The target is an acetyltransferase with the sequence: MNEKKFFVHPTAVVEEEVEIGEGTRIWHFAHVRKGAKIGKNCNIGKDVYIDVGVEIGNNVKIQNGVSVYRGVKVEDDVFLGPHMTFTNDLYPRAFNEDWELVPTLVKKGASIGAHATIVCGVTIGEYAMIGAGAVVTKDVPPFGLVYGNPARLKGFVCYCGRKLKEKIGENENHIIFKCSHCGREVKIRKEDYERYLKEEDL

The starting design is a helical minibinder of 85 residues: MEEVMKLIRETFKEMNDLLDALPDSSKEFIKFWKEEAAGHKEFLLNMAENAGDEDPEGLEIVVKMLMLFAEEFLADLEQHIKENQ

Modelled complex:
């Protein structure tokens, strides 16, 4: 009987001092480096690389071929689509021995589409949705929908991922939308909505 | 956009049918790919719905990503069958 509280495929390599939460599955040819921490109920796909000391939250899905380099932090409920890319050096050169790690944060509930690129140093806001193939070079606000190269803010999405269309109110700092798909209310910061309006015109 | 949504659903249905035809000895492979497919399908459907008919370039990207995922699945399935015959 396997007494482990998590699953590691025999072809995967999990180095020493790694913490893995209950219910997590680590699949074919994945490589989890020393000291990484992976929460509960995650799915770590084929050929995934998780670098030294990287912290991954709970209920995270990391699909095939993704590398989560040192300096990236992934919060709970994040989806990383197949073959998306993080970078971790703002000024890469093969001969540069003094390069500096620039951190990237992927906040709770964010979804990053297949083959998207996240340039280091940005924060992907909670429940933001990054379109497949996007190249993200700036922070993405909570619930922000971005796509393109360079990625532009194209709207906002609900917790369920559907684009918000029905404004039902506002207060001093937020615009309140109601999701037509699931009925939940989402508060969008007025400053983020103003950014969206400026970027829509581009 | 409805064409793209239909294509997404049909492609994942075909993938599931292929997985369901595998023997019980393939249960790990089946579980892995069903989990991967469910997440990716949900994302692609949302992306297509959010693009709508007014964003044909966005819909084209969805189709390309669907096809790339399907190709990866089929290659992996072929290898799995060879290794387990």
């Amino acid at each position: 009987m396997n007494e482990k509280k998590f699953f590691v495929h025999p072809t995967a390599v999990v180095e020493e001092e790694v913490e893995i939460g209950e219910g997590t599955r680590i699949w074919h040819f994945a490589h989890v480096r020393k000291g990484a921490k992976i929460g509960k109920n995650c799915n770590i796909g084929k050929d995934v690389y998780i670098d030294v000391g990287v912290e991954i939250g709970n209920n995270v899905k990391i699909q095939n071929g993704v590398s989560v380099y040192r300096g990236v932090k992934v919060e709970d409920d994040v989806f990383l689509g197949p073959h998306m890319t993080f970078t971790n050096d703002l000024y890469p050169r093969a001969f540069n021995e003094d390069w500096e790690l620039v951190p990237t944060l992927v906040k709770k509930g964010a979804s990053i589409g297949a083959h998207a690129t996240i340039v280091c140093g940005v924060t992907i806001g909670e429940y933001a949705m990054i379109g497949a193939g996007a190249v993200v070079t700036k922070d993405v606000p909570p619930f922000g929908l971005v796509y393109g190269n360079p990625a532009r803010l194209k709207g906002f999405v609900c917790y369920c991922g559907r684009k918000l269309k029905e404004k039902i109110g506002e207060n001093e700092n937020h615009i309140i939308f109601k999701c037509s798909h699931c009925g939940r209310e989402v508060k969008i910061r007025k400053e983020d909505y103003e950014r969206y309006l400026k970027e829509e015109d581009l | 956009m409805e064409e793209v949504m239909k294509l997404i659903r049909e492609t994942f249905k075909e993938m599931n049918d292929l997985l369901d035809a595998l023997p019980d000895s393939s249960k790990e492979f089946i579980k892995f790919w069903k989990e991967e497919a469910a997440g990716h399908k949900e994302f692609l459907l949302n992306m297509a719905e959010n693009a709508g008919d007014e964003d044909p370039e966005g819909l084209e990207i969805v189709v390309k990503m669907l096809m790339l995922f399907a190709e990866e699945f089929l290659a992996d399935l072929e290898q799995h069958i060879k290794e387990n015959q």

The site consists mostly of target loops. At one side, the aromatic W27 adjoins a polar patch that includes R25, N43, K46, Q63, N64 and H83. The middle is less polar, built from F79, P82, M129 and small residues such as G131 and A132. Beyond it lie the strand residues L145 and Y147 and a loop running from C160 to K163. The binder meets this surface with its second and third helices and the loop between them. All structures here are computed, and every verdict on binding comes from a prediction of the interface, not from a measurement. Each variant is compared with the baseline, the best design up to that point.

The mutation G58Q, in the binder's third helix, comes out far ahead of the starting design in the prediction. Glycine has no lasting contact with the target, whereas glutamine rests against target Y147. Nearby, binder D55 also packs against that ring, and binder M47 trades target A132 for M129 and L145. The gain plausibly reflects fuller packing around Y147, perhaps helped by glutamine's greater preference for a helix. Q58 becomes part of the baseline.

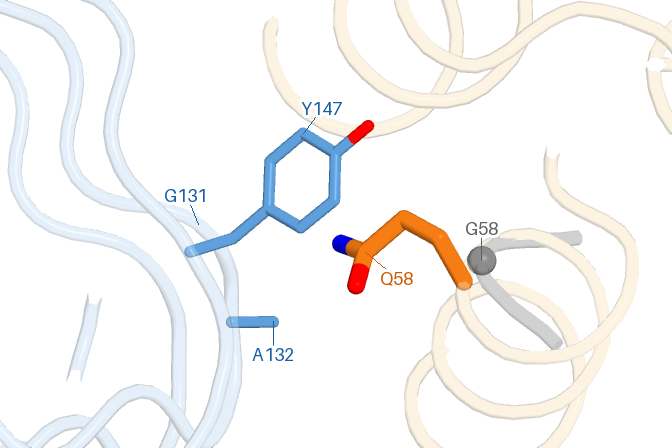
G58Q beside target G131, A132 and Y147, with the old residue in gray, the new side chain in orange and target residues in blue. Only one of the repeated predictions is pictured each time, with dashes for its possible hydrogen bonds; the description keeps to bonds found in a majority of the models.

M47V, in the second helix, comes out behind in the prediction. Methionine reaches target M129, G131, L145 and Y147, while valine holds none of them steadily, and binder M65 loses target A132 as well. The short, branched side chain appears to give up packing and offer nothing in exchange. The baseline keeps M47.

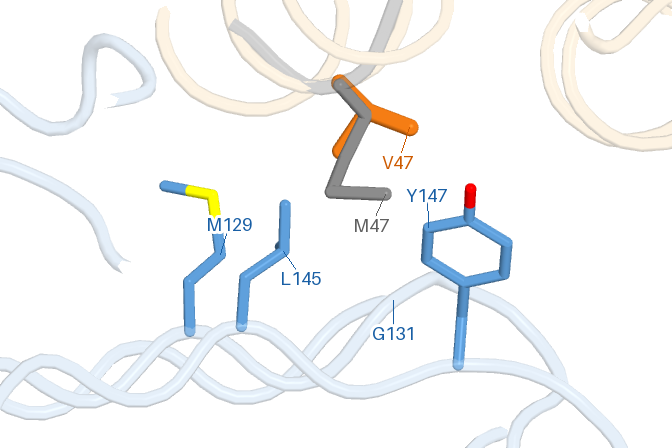
M47V with target M129, G131, L145 and Y147.

Pairing E35N in the second helix with I61W in the third also puts the design behind in the prediction. Binder E35 forms a salt bridge with target R25, but the shorter, neutral asparagine only grazes that residue and its neighbors. Tryptophan keeps the contact of binder I61 with target A132 and adds G133. Either the lost charge pair or the added bulk could be responsible, and neither mutation is retained.

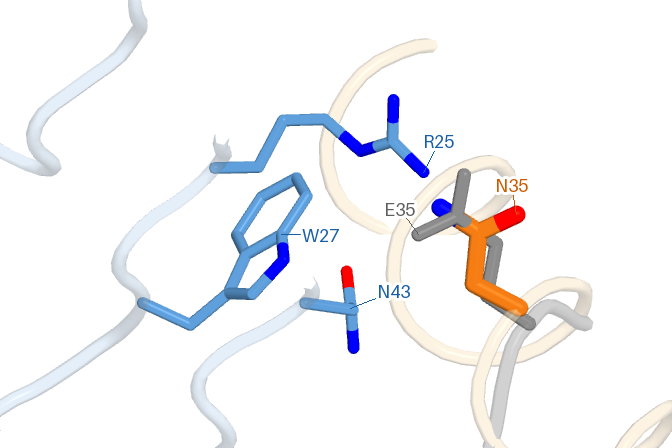
E35N near target R25, W27 and N43.

With N50E, late in the second helix, the prediction falls far behind the baseline. Binder N50 lies against target L145, R162 and K163 and hydrogen bonds to the backbone of G161 and K163. The variant cannot be placed reliably on the target, so its contacts are unknown. An amide can both donate and accept hydrogen bonds, whereas the longer glutamate can only accept, which probably suits this stretch of backbone poorly despite the positive charges nearby.

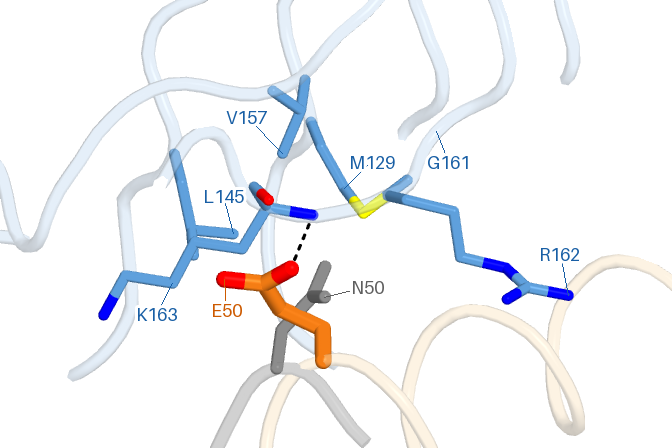
N50E with target M129, L145, V157 and G161 to K163.

E36Y and E49M together, both in the second helix, come out about level in the prediction. Binder E36 hydrogen bonds with target N43, Q63 and N64. Tyrosine loses the N43 bond but still bonds with Q63 and N64, and lays its ring against those two and P82. Methionine leans on target R162 as binder E49 does, while binder F32 loses target G45. Gains and losses seem to balance, and the baseline is unchanged.

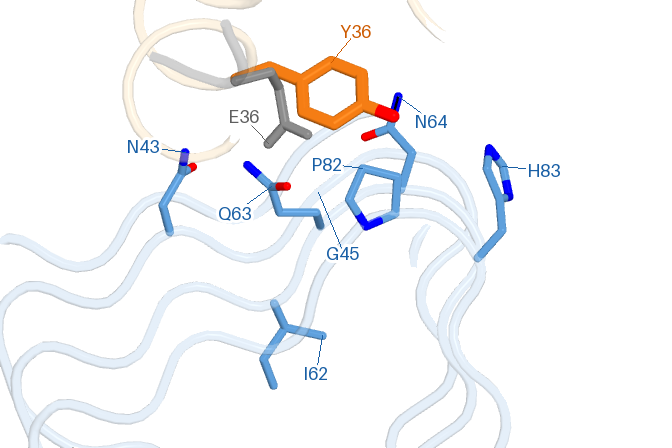
E36Y among target N43, Q63, N64, P82 and H83.

The prediction places M65L, in the third helix, behind the baseline. Methionine covers target A114, H115 and A132. Leucine retains the latter two but misses A114, and binder I61 slips away from target A132. Since both side chains are hydrophobic and similar in size, the likely cause is shape, with the branched leucine fitting less comfortably here. M65 stays.

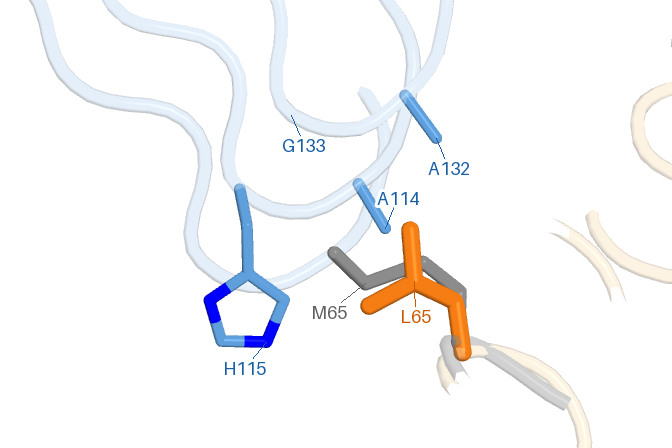
M65L beside target A114, H115, A132 and G133.

A variant combining F32V, E35L and H40F along the second helix runs about even with the baseline in the prediction. Valine keeps target W27 and K46 but lacks the phenylalanine's reach to H28 and G45. Leucine exchanges the salt bridge to target R25 for packing against W27 and N43, and the new F40 adds target A114 to the existing P82 contact. Elsewhere, binder E36 shifts a hydrogen bond from target N43 to N64, and binder M47 loses target L145 and Y147. The new packing may offset these losses, but none of the mutations is carried forward.

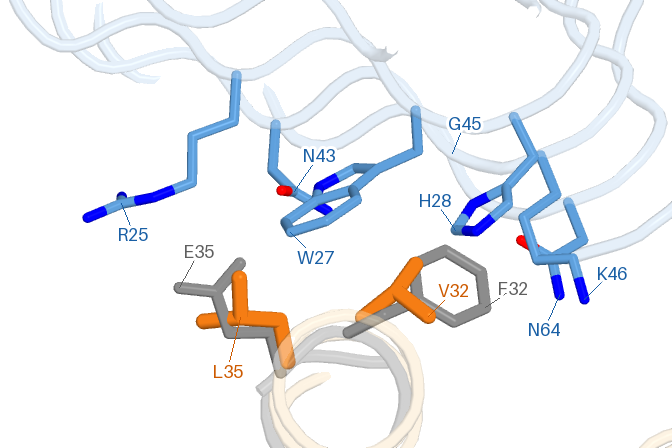
F32V and E35L with target R25, W27, H28, N43, G45 and K46.

E36G comes out behind in the prediction. The glutamate's hydrogen bonds to target N43, Q63 and N64 disappear, and glycine merely brushes N43 and Q63. This polar patch seems to favor a side chain that can reach it, and glycine may also loosen the helix.

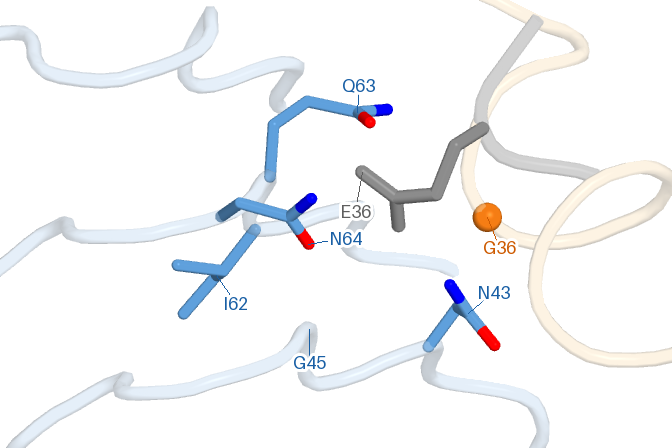
E36G facing target N43, G45, I62, Q63 and N64.

Taken together, E36N, N46A and E49R leave the prediction essentially unchanged. Asparagine at binder position 36 bonds only to target N64. Alanine at 46, also in the second helix, still touches target M129 but gives up G161 and the hydrogen bonds to R162 and the C160 backbone. Arginine at 49 stays against target R162, bringing like charges together, and binder N50 loses its packing there. The contacts do not explain why so little changes, though they suggest that the lost bonds are dispensable. The baseline stands.

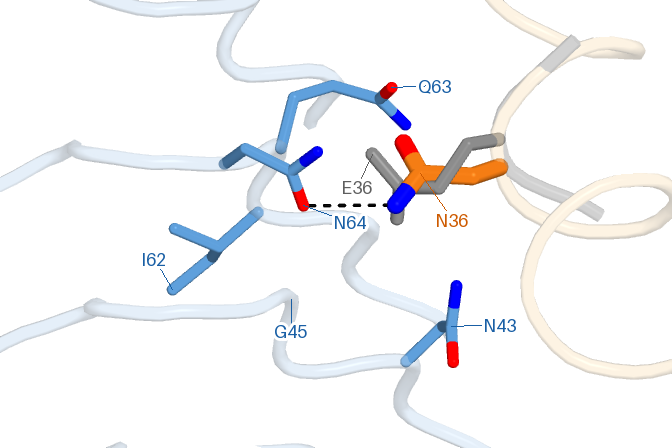
E36N with target N43, G45, I62, Q63 and N64.

M47I and N50V, joined by D55I in the binder's connecting loop, land far behind in the prediction. Binder I47 keeps target M129 and G131 but no longer reaches L145 or Y147. Valine at 50 touches target L145 and K163 without the asparagine's bonds to the backbone, and isoleucine at 55 meets target Y147 without the aspartate's hydrogen bond. Binder N46 also loses its bond to target R162. Nonpolar contact seems a poor substitute for these directional interactions, although the cost cannot be assigned to one mutation.

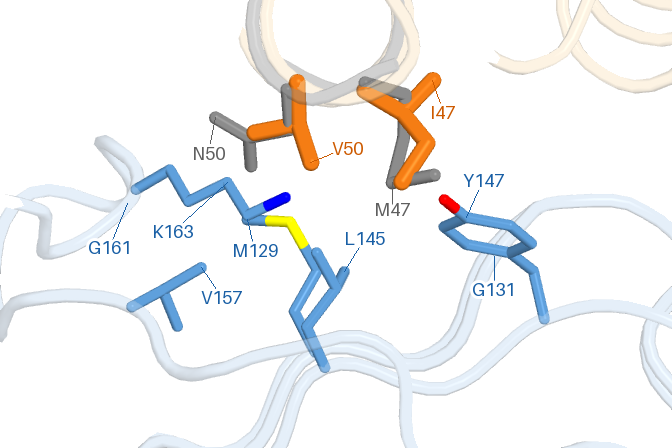
N50V and M47I near target M129, G131, L145, Y147, G161 and K163.

On its own, E72S in the third helix sends the design far behind in the prediction. Glutamate hydrogen bonds to target N64 and H83, while serine finds no stable partner. Binder F32 and F69 also lose their respective contacts with target G45 and P82. Polarity without reach is apparently not enough, and E72 may help seat both helices.

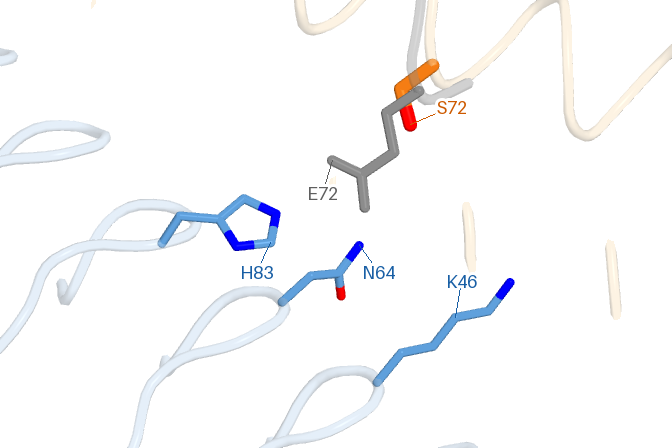
E72S opposite target K46, N64 and H83.

The combination of F43V, A51E and Q58I likewise comes out far behind in the prediction. Binder F43, in the second helix, spreads across target F79, S111, I112, G113 and M129, of which valine retains only F79. Further along that helix, glutamate at 51 gains much that alanine lacks, including a hydrogen bond to target Y147 and a salt bridge to K163. Isoleucine at 58 stays on Y147, but binder D55 loses its bond to that tyrosine, and binder M47 trades target M129 and L145 for A132. Removal of the aromatic ring is a plausible main cause, though it is not tested alone.

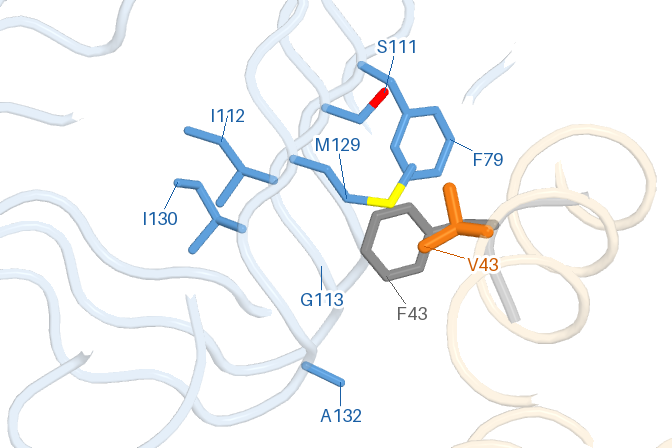
F43V against target F79, S111, I112, G113 and M129.

N46Y, N50Y and E72L, made together, fall far behind the baseline in the prediction. No dependable bound arrangement emerges, so only the old contacts can be read. Binder N46 and N50 hydrogen bond to the target's C160 to K163 loop, and binder E72 to target N64 and H83. The result agrees with the earlier single mutations at 50 and 72, and says little about tyrosine at 46.

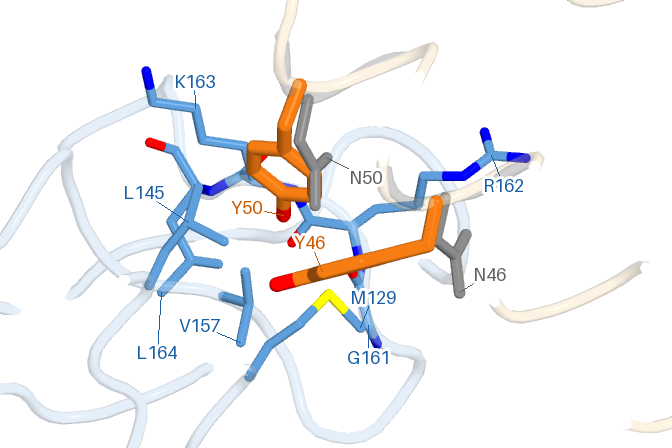
N50Y and N46Y, laid onto the baseline's pose, with target M129, L145, V157 and G161 to L164.

K31Q, in the second helix, makes no appreciable difference to the prediction. Lysine rests on target W27 with its charge close to that of R25, and glutamine keeps the packing while removing the charge. The repulsion presumably costs little, and the baseline retains K31.

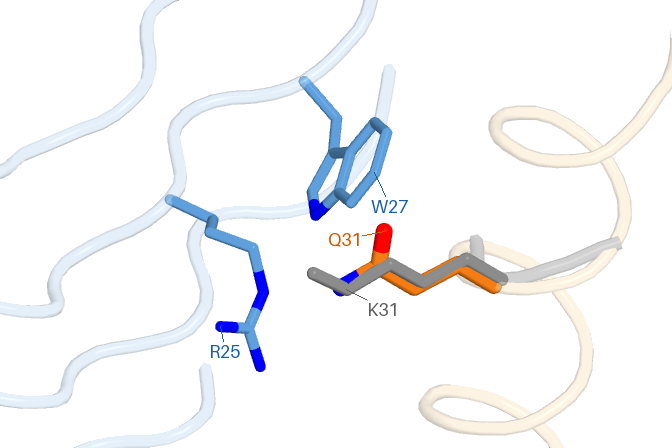
K31Q next to target R25 and W27.

H40E with N46I comes out ahead in the prediction. Glutamate sits against target P82 as histidine does. Isoleucine gives up the asparagine's hydrogen bonds and packs against target M129, G161 and R162. Meanwhile, binder E49 turns its contact with target R162 into a salt bridge, and binder E35 gains one with target K61. A better nonpolar match beside M129 and more favorable charge pairing could both contribute. E40 and I46 enter the baseline together.

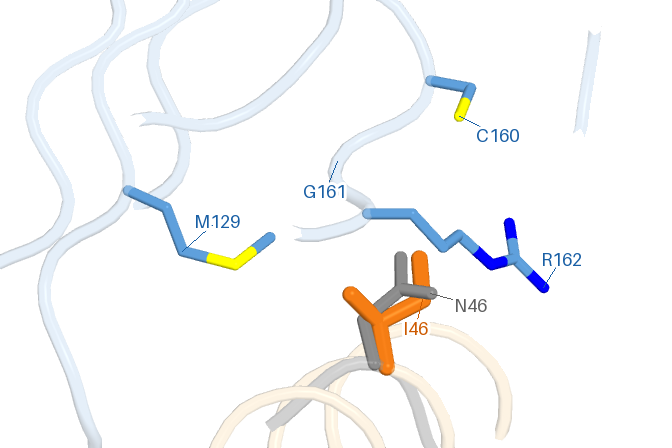
N46I with target M129, C160, G161 and R162.

Against this baseline, a variant carrying E36Y, M47L and E49Q comes out behind in the prediction. Tyrosine lies against target Q63, N64 and P82 but lacks the glutamate's bonds to N43 and N64. Leucine keeps target M129 and G131 and exchanges L145 and Y147 for A132, while glutamine reduces the salt bridge with target R162 to a hydrogen bond. Binder F32 and N50 lose some packing too. Several modest losses may be adding up, and the variant is set aside.

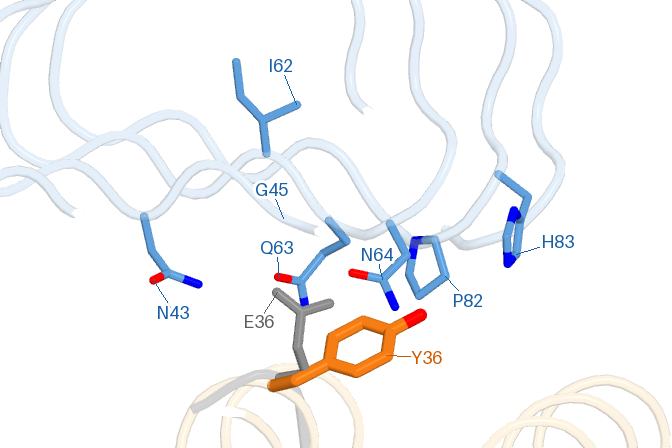
E36Y beside target N43, Q63, N64, P82 and H83.

The charge reversal K31E finishes about level in the prediction. Glutamate preserves the contact with target W27 and replaces the repulsion from R25 with a salt bridge. As with K31Q, charge here seems to matter little, perhaps because water screens it at the edge of the site. The mutation is not kept.

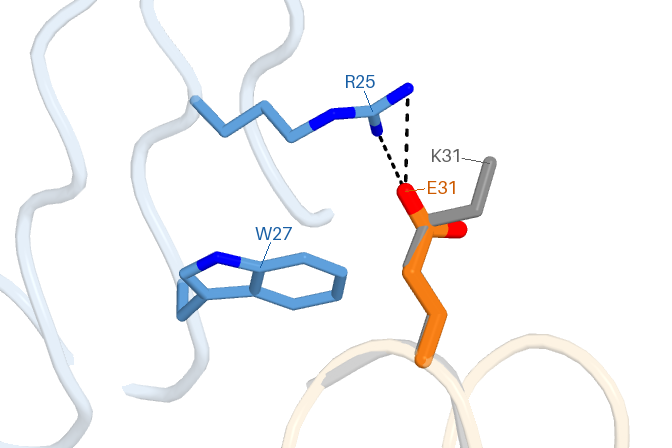
K31E next to target R25 and W27.

E36Q, M47D and M65A together move ahead of the baseline in the prediction. Glutamine keeps hydrogen bonds with target N43, Q63 and N64 and bonds further to Q63. Aspartate gives up the broad packing of binder M47 but hydrogen bonds to the backbone of target A132, as binder Q58 now does too. Alanine at 65 only skims target A114 and A132, and binder E35 loses its salt bridge to target K61. The new bonds may outweigh the lost packing, with the smaller side chains perhaps opening access to the target backbone, but no mutation can be credited alone. All three are kept.

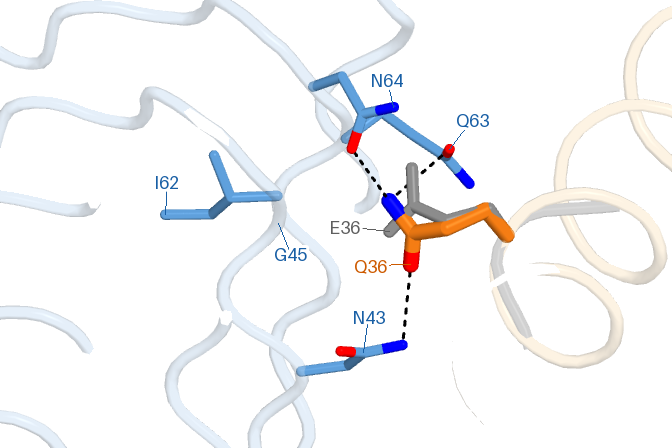
E36Q among target N43, G45, I62, Q63 and N64.

This variant is the best overall and comes out far ahead of the starting design in the prediction, with a confidently modelled interface. It carries E36Q, H40E, N46I, M47D, G58Q and M65A, giving the sequence: MEEVMKLIRETFKEMNDLLDALPDSSKEFIKFWKEQAAGEKEFLLIDAENAGDEDPEQLEIVVKALMLFAEEFLADLEQHIKENQ

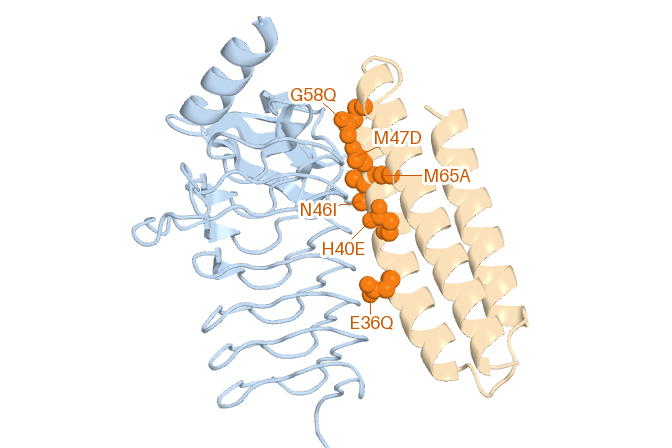
The final complex, with the target in pale blue, the binder in pale orange and side chains that differ from the start as orange spheres.

The predictions favor a binder with polar anchors on either side of a packed center. The clearest preferences are asparagine at binder position 50, bonded to the backbone of target G161 and K163; glutamate at 72, reaching target N64 and H83; and a side chain such as glutamine at 58, lying against target Y147. Phenylalanine at 43 appears to supply the central packing, though that evidence comes from a combined variant. Position 36 is best served by a side chain that hydrogen bonds into the patch formed by target N43, Q63 and N64. Isoleucine at 46 is favored alongside glutamate at 40. At 47, the predictions accept either methionine's long reach or, in company with Q36 and A65, an aspartate bonded to the backbone of target A132.

They disfavor glycine at binder positions 36 and 58, valine at 47, leucine at 65 and serine at 72, as well as every variant that replaces F43 or N50. Changing the charge at 31 brings no predicted gain, even when it creates a salt bridge.